Side-chain edits in a minibinder for a type I restriction endonuclease S subunit

The surface covered by this binder is a largely hydrophobic patch of helices, loops and strands, bordered by several glutamates and a lysine. It belongs to subunit S of a type I restriction endonuclease from Pseudomonadota. The binder has 66 residues and three helices. All structures and binding outcomes described here come from computation, not from experiment.

Target sequence: MSKIEELVAKLCPNGVNFTRVGDIASVGTGSKDRKDAVLDGAYPFYVRSKEVLRINSYEFDEEAIVIPGEGGIGEIFHFVSGKYALHQRAYRISFKHKQLDSKFAYYCFSVSFKKFILSKAVSATVTSIRKPMITDFYIPVPPLKVQREIVKVLDTFIHLEIELQAELEARRRQYQYYRDALLSFDESTAQASKQASKQASKQASKYMVGDRR

Starting binder: SKEEKEDALFEKYKKEGKRAAKKAAAEGDSIEDIDEAPLKSKPMNPDAFTAYIFLFILEFVRILRR

The two are predicted to dock like this:
């Protein structure tokens, strides 16, 4: 039995309420445009993409979830903490509820928000988000101990995935290094002694100009 | 290895999710209702919530691995 199941049984005998985001959060946009970014700016500047820019002024000093209002709908979620600036077409969701961990809320959005907005859409696509789409989203508010245990589990998966990707990148770099060394060596030796290779590369070039489909 | 550790942890929560879903179903809640819980106004009972959270974790890992 996991710690989550144990804690839910102990701390949630009467169940868990789902609460409307609009009832427990401040939701709004920033005022900045992408052109306001400064290369070595003092503060992070969140825009409508995954990229985090820099800027020399801040608009908020809080923990919040940042999502684009246009583009990347349901795909981009930032967890932010401290002083930051925000694009005029991006939203911040900042919770004022002492019984809600902001990181837990961030994970609730990351996992469930896309399905929610698609369930509300009449069409197959959602290209922009308005404030009610955010404020009408519901998240569970179990006891803080339950929230923190869930966050711990998800953070563990993130940590393992980061380490796996670093391992794969190191192996990719290793293969790149050896491949580049082999190509450099082959080029040197081919230049010194190869007439037959000319014939082979002409043959291969012929096949690469192959039929259209 | 890191991949083996991650896979083992994922399988652990997958098994616990199946157990929790069976328990919730025995109490009259369906797994489909659990998946739609954000649209309900009533409290989700403890066994249903446990099943919901394990499904939530599995979905998170799928998104993370994408």
């Amino acid at each position: 039995m996991s710690k989550i199941e144990e804690l839910v049984a102990k701390l949630c005998p009467n169940g868990v309420n789902f609460t409307r985001v609009g009832d427990i959060a401040s939701v709004g946009t920033g005022s900045k445009d992408r052109k306001d970014a400064v290369l070595d700016g003092a503060y992070p500047f969140y825009v409508r993409s995954k990229e985090v820019l820099r800027i020399n002024s801040y608009e908020f000093d809080e923990e919040a979830i940042v999502i684009p209002g246009e583009g990347g709908i349901g795909e981009i979620f930032h967890f932010v903490s401290g002083k930051y600036a925000l694009h005029q077409r991006a939203y911040r969701i900042s919770f004022k509820h002492k019984q809600l961990d902001s990181k837990f809320a961030y994970y609730c959005f990351s996992v469930s928000f896309k399905k929610f907005i698609l369930s509300k859409a009449v069409s197959a696509t959602v290209t922009s988000i308005r404030k009610p789409m955010i404020t009408d989203f519901y998240i569970p508010v179990p006891p803080l101990k339950v929230q923190r245990e869930i966050v711990k589990v998800l953070d563990t998966f993130i940590h393992l995935e980061i380490e796996l990707q670093a391992e794969l990148e190191a192996r990719r770099r290793q293969y790149q290094y050896y491949r580049d060394a082999l190509l450099s060596f082959d080029e040197s030796t081919a230049q010194a002694s190869k007439q037959a290779s000319k014939q082979a590369s002409k043959q291969a070039s012929k096949y690469m100009v192959g039929d259209r489909r | 290895s890191k991949e083996e550790k991650e896979d083992a942890l994922f399988e652990k929560y997958k098994k616990e999710g199946k157990r929790a879903a069976k328990k919730a179903a025995a109490e009259g809640d369906s797994i489909e209702d659990i998946d739609e819980a954000p649209l309900k106004s009533k409290p989700m009972n403890p066994d249903a919530f446990t099943a919901y959270i394990f499904l939530f974790i599995l979905e998170f890992v799928r998104i993370l691995r994408r």

Each design edits the parent sequence, meaning the best binder so far.

The first design, Y13F, removes the hydroxyl from a helix 1 tyrosine lying against the target's Val153 and Phe157. Predicted affinity holds steady, and the parent sequence stays. Phenylalanine keeps both contacts, suggesting that the hydroxyl adds little.

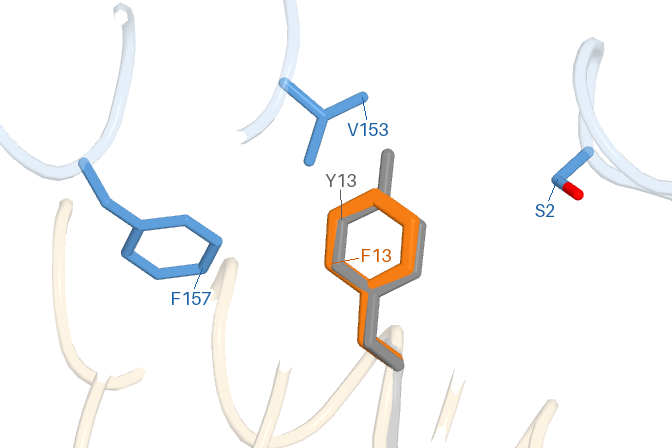
Y13F, with the old side chain in gray, the new in orange, and target residues Ser2, Val153 and Phe157 in blue. The close-ups each come from a single predicted structure, whose polar contacts are dashed; the text follows the consensus of the predictions, so the two can differ.

Y52A+R66E changes a helix 3 tyrosine resting on target Phe18 and the terminal arginine, which pairs with target Glu75. The edits are predicted to be tolerated but are not kept. Neither new residue makes a lasting contact. Elsewhere, binder Asp33 pairs with target Lys115 and binder Ile34 meets target Phe18 and Pro140, perhaps compensating.

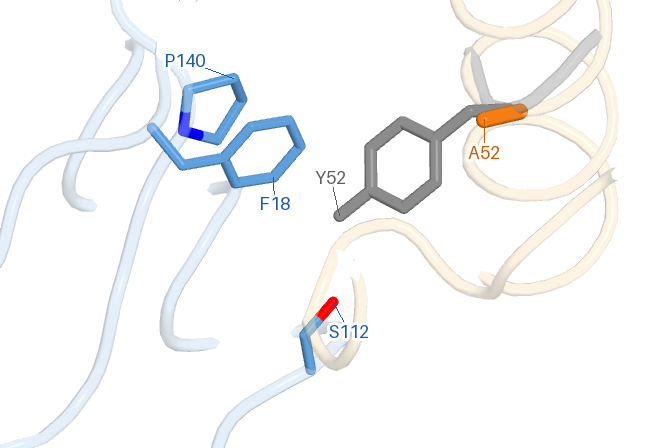
Y52A beside target Phe18, Ser112 and Pro140.

L9I alters a helix 1 leucine that touches target Phe157. The modelled interaction is about as strong as before, so leucine stays. Isoleucine reaches the same ring, which apparently accepts either branching pattern.

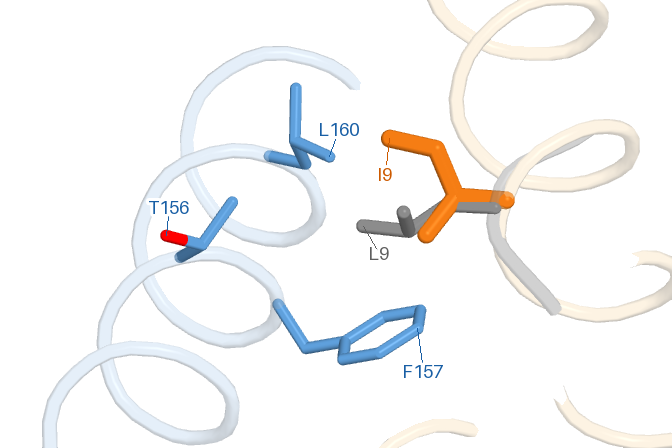
L9I with target Thr156, Phe157 and Leu160.

D35E lengthens an acidic side chain in helix 2 that only grazes target Lys115. Predicted affinity rises, and this design becomes the parent sequence. Glu35 also makes little contact here, but binder Leu39 now meets target Ser119, and binder Ser41 meets target Tyr138. Longer reach toward the positive lysine may help, although the local contacts do not explain the gain.

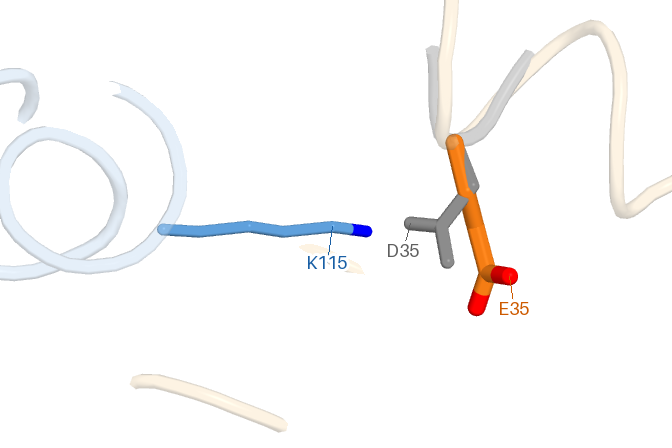
D35E near target Lys115.

In M44F+P46S, the loop methionine being replaced touches target Phe18 and shares a backbone hydrogen bond with target Val16; the helix 3 proline rests on target Pro13 and Gly15. The design is predicted to bind about equally well and is set aside. Phe44 preserves both interactions, while Ser46 hydrogen-bonds to the backbone of target Cys12, possibly offsetting the lost proline contacts.

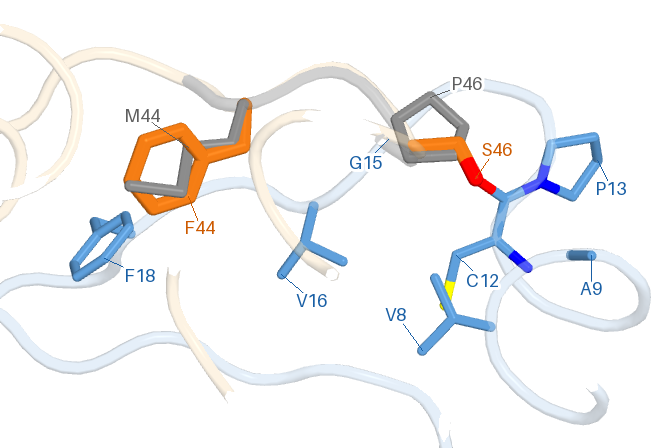
M44F+P46S among target Cys12, Pro13, Gly15, Val16 and Phe18.

E6Q neutralizes a helix 1 glutamate that lies against the target's Phe157 and Leu160, close to the like charge of its Glu161. Predicted affinity is essentially unchanged, and the edit is dropped. Glutamine retains the packing and hydrogen-bonds to Glu161, so relieving the repulsion seems insufficient by itself.

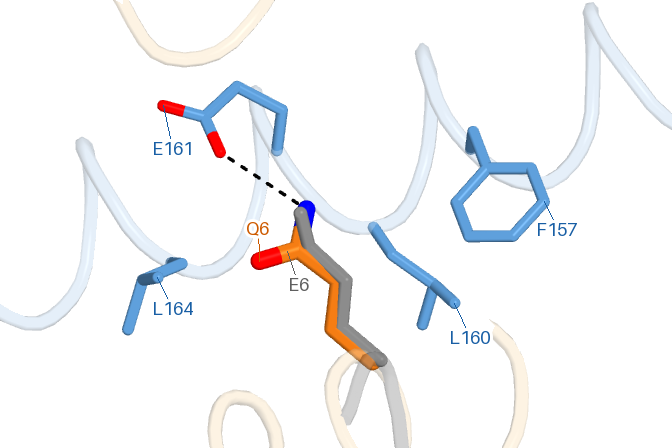
E6Q with target Phe157, Leu160, Glu161 and Leu164.

F60L+R66V replaces a helix 3 phenylalanine seated among target Tyr107, Val111, Leu154 and Ile158, along with the arginine paired with target Glu75. The modelled interaction gets weaker, and the parent sequence stands. Leu60 no longer reaches Ile158, Val66 has no stable partner, and binder Phe54 loses target Ser2, despite some added packing elsewhere in helix 3. Because Arg66 was replaced earlier without penalty, an underfilled pocket at position 60 is a plausible cause, but neither edit is tested alone.

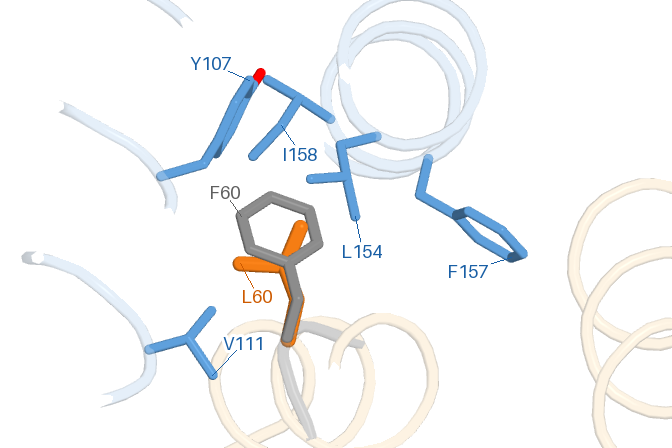
F60L among target Tyr107, Val111, Leu154 and Ile158.

E6I returns to the glutamate beside target Phe157, Leu160 and Glu161. This edit is predicted to be advantageous and joins the parent sequence. Ile6 touches Phe157 and Leu160 and adds target Leu164, while binder Arg65 gains a salt bridge to Glu161. Since glutamine also removed the charge, the benefit probably comes from matching a hydrophobic side chain to a hydrophobic surface.

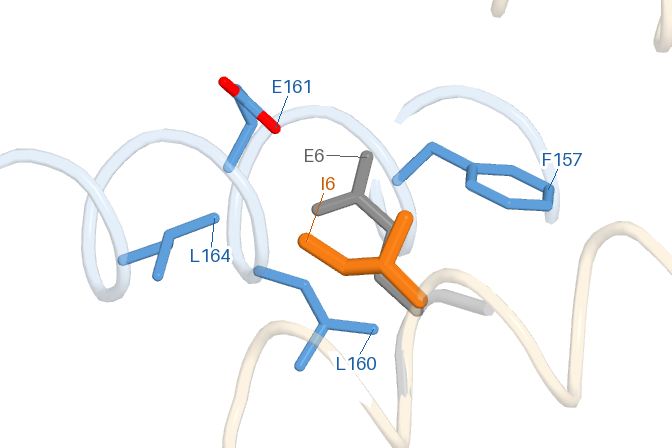
E6I with target Phe157, Leu160, Glu161 and Leu164.

P46A changes the proline that contacts target Pro13 and Gly15. There is no clear shift in predicted affinity, so proline remains. Alanine merely brushes target Val8, Cys12 and Gly15. Together with the serine variant, this suggests that the proline ring is dispensable.

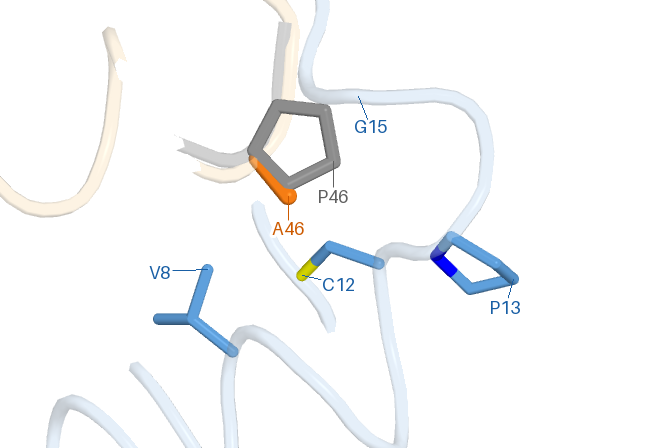
P46A beside target Val8, Cys12, Pro13 and Gly15.

P38S+S41G edits a helix 2 proline lying on target Phe18 and a loop serine touching target Tyr138. The design is predicted to bind better, and both edits are carried forward. Ser38 still meets Phe18, Gly41 only skims the two rings, and binder Leu39 loses target Ser119. These contacts do not account for the improvement. Removing a helical proline or loosening the loop might let the segment settle more comfortably, but the two effects cannot be separated.

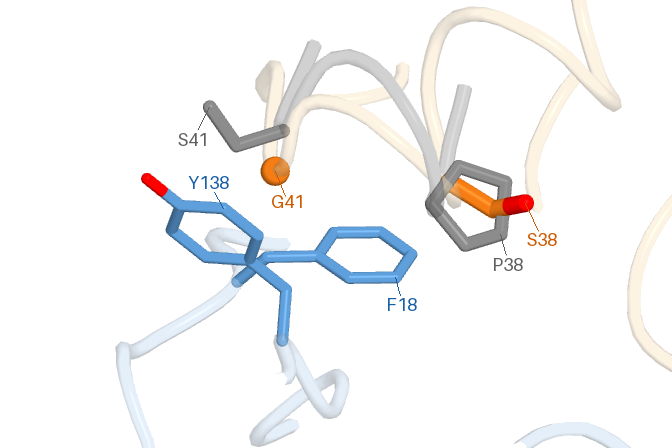
P38S+S41G near target Phe18 and Tyr138.

K2S+F60W replaces a helix 1 lysine, which pairs with target Glu163 and touches target Leu164, and enlarges the ring amid target Tyr107, Val111, Leu154 and Ile158. The modelled interaction stays level, and neither edit is adopted. Ser2 hydrogen-bonds to target Glu163 and Glu167; Trp60 keeps all four neighbors and hydrogen-bonds to the Leu154 backbone. Losing the salt bridges of binder Lys2 and Arg65 may cancel these gains.

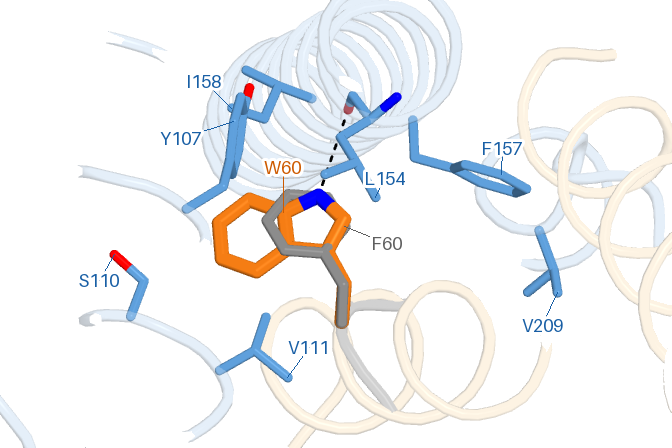
F60W among target Tyr107, Val111, Leu154 and Ile158.

K2L+L64R changes the same lysine and a helix 3 leucine that contacts target Phe157, Ile158 and Glu161. The pair is predicted to be tolerated, leaving the parent sequence as it is. Leu2 retains the lysine's packing without its salt bridge. Arg64 gives up Phe157 and pairs with Glu161, while binder Arg65 and Arg66 lose their salt bridges, so the design appears to trade one set of interactions for another.

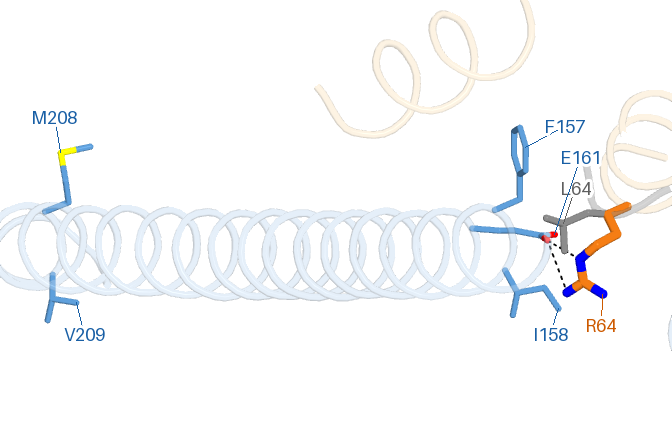
L64R beside target Phe157, Ile158 and Glu161.

Y52I substitutes for the tyrosine on target Phe18. Predicted binding is much the same, and tyrosine is retained. Like alanine before it, isoleucine makes no persistent target contact, implying that this ring contributes little, though binder Phe56 does pick up target Leu154.

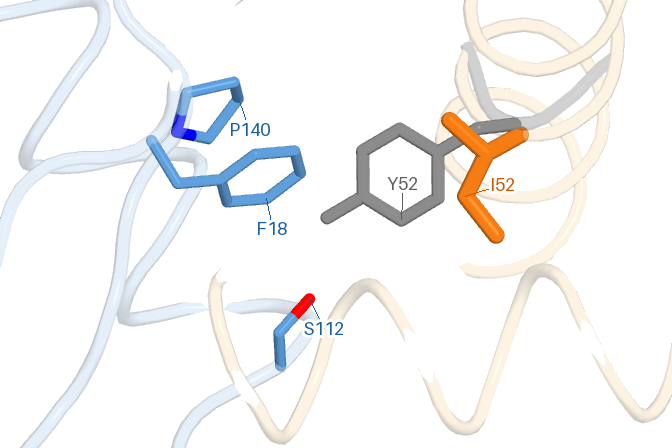
Y52I with target Phe18, Ser112 and Pro140.

E16V removes a helix 1 glutamate that hydrogen-bonds to the backbone of target Ser2 and sits near target Glu5. Predicted affinity neither rises nor falls appreciably, and the edit is not kept. Valine rests against Glu5, so relief of repulsion may balance the lost hydrogen bond.

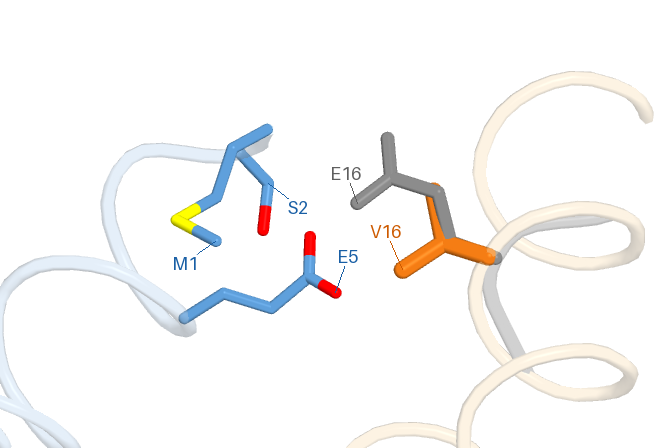
E16V near target Met1, Ser2 and Glu5.

F49L+L64A shrinks two helix 3 residues: the phenylalanine contacting target Val8, Val16, Pro140 and Pro142, and the leucine against target Phe157, Ile158 and Glu161. The design is predicted to bind about as well as the parent sequence, which remains in place. Leu49 exchanges the prolines for target Cys12, Ala64 scarcely reaches the target, and binder Arg65 loses its salt bridge. New contacts from binder Phe56 to target Ile150 and Leu154 may help make up the difference.

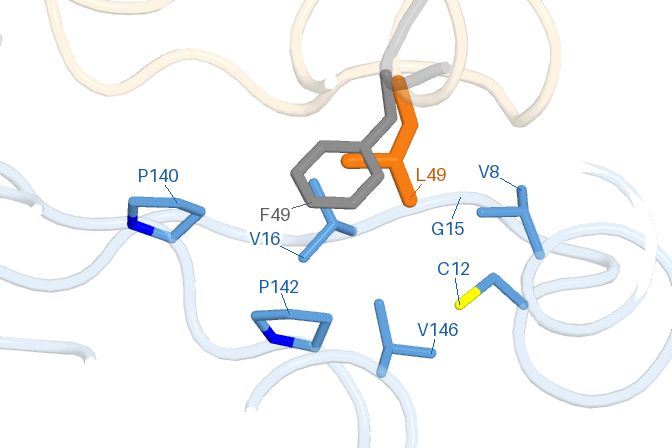
F49L among target Val8, Cys12, Val16, Pro140 and Pro142.

The best design overall carries E6I+D35E+P38S+S41G and is predicted to bind far better than the starting binder.

Its sequence: SKEEKIDALFEKYKKEGKRAAKKAAAEGDSIEDIEEASLKGKPMNPDAFTAYIFLFILEFVRILRR

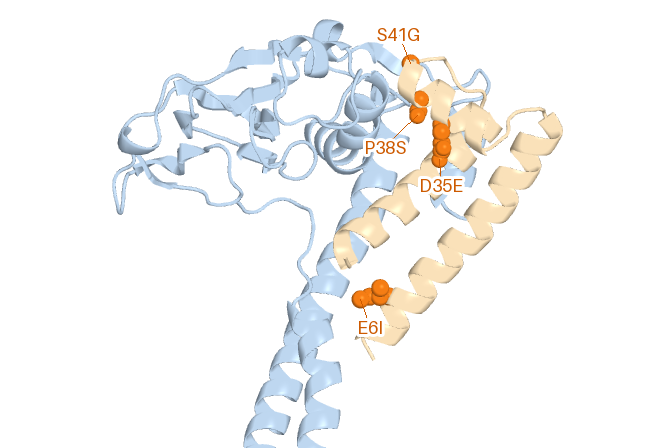
The whole final complex, with the target in pale blue, the binder in pale orange, and side chains that differ from the start as orange spheres.

In the confidently modelled final interface, helix 3 supplies most of the hydrophobic contact. Binder Phe49 and Ile53 cover the region around target Ile4, Val8, Val16 and Ile150, while binder Phe56, Ile57, Phe60 and Val61 cover target Tyr107, Val111, Leu154, Phe157 and Ile158. Several of these positions are never varied, so their importance is inferred from structure. Binder Leu9 and Tyr13 add packing from helix 1, and the backbone of binder Met44 hydrogen-bonds to target Val16.

The predictions favor a hydrophobic side chain at binder position 6, facing target Leu160 and Leu164, and glutamate at 35, which forms a salt bridge with target Lys115 in the final model. They also favor Ser38 and Gly41 as a pair, and accept either phenylalanine or tryptophan at 60. Positions 2, 46, 52 and 64 appear permissive, and designs that add hydrogen bonds bring no predicted gain. The change to avoid is shrinking position 60 to leucine together with replacing Arg66 by valine.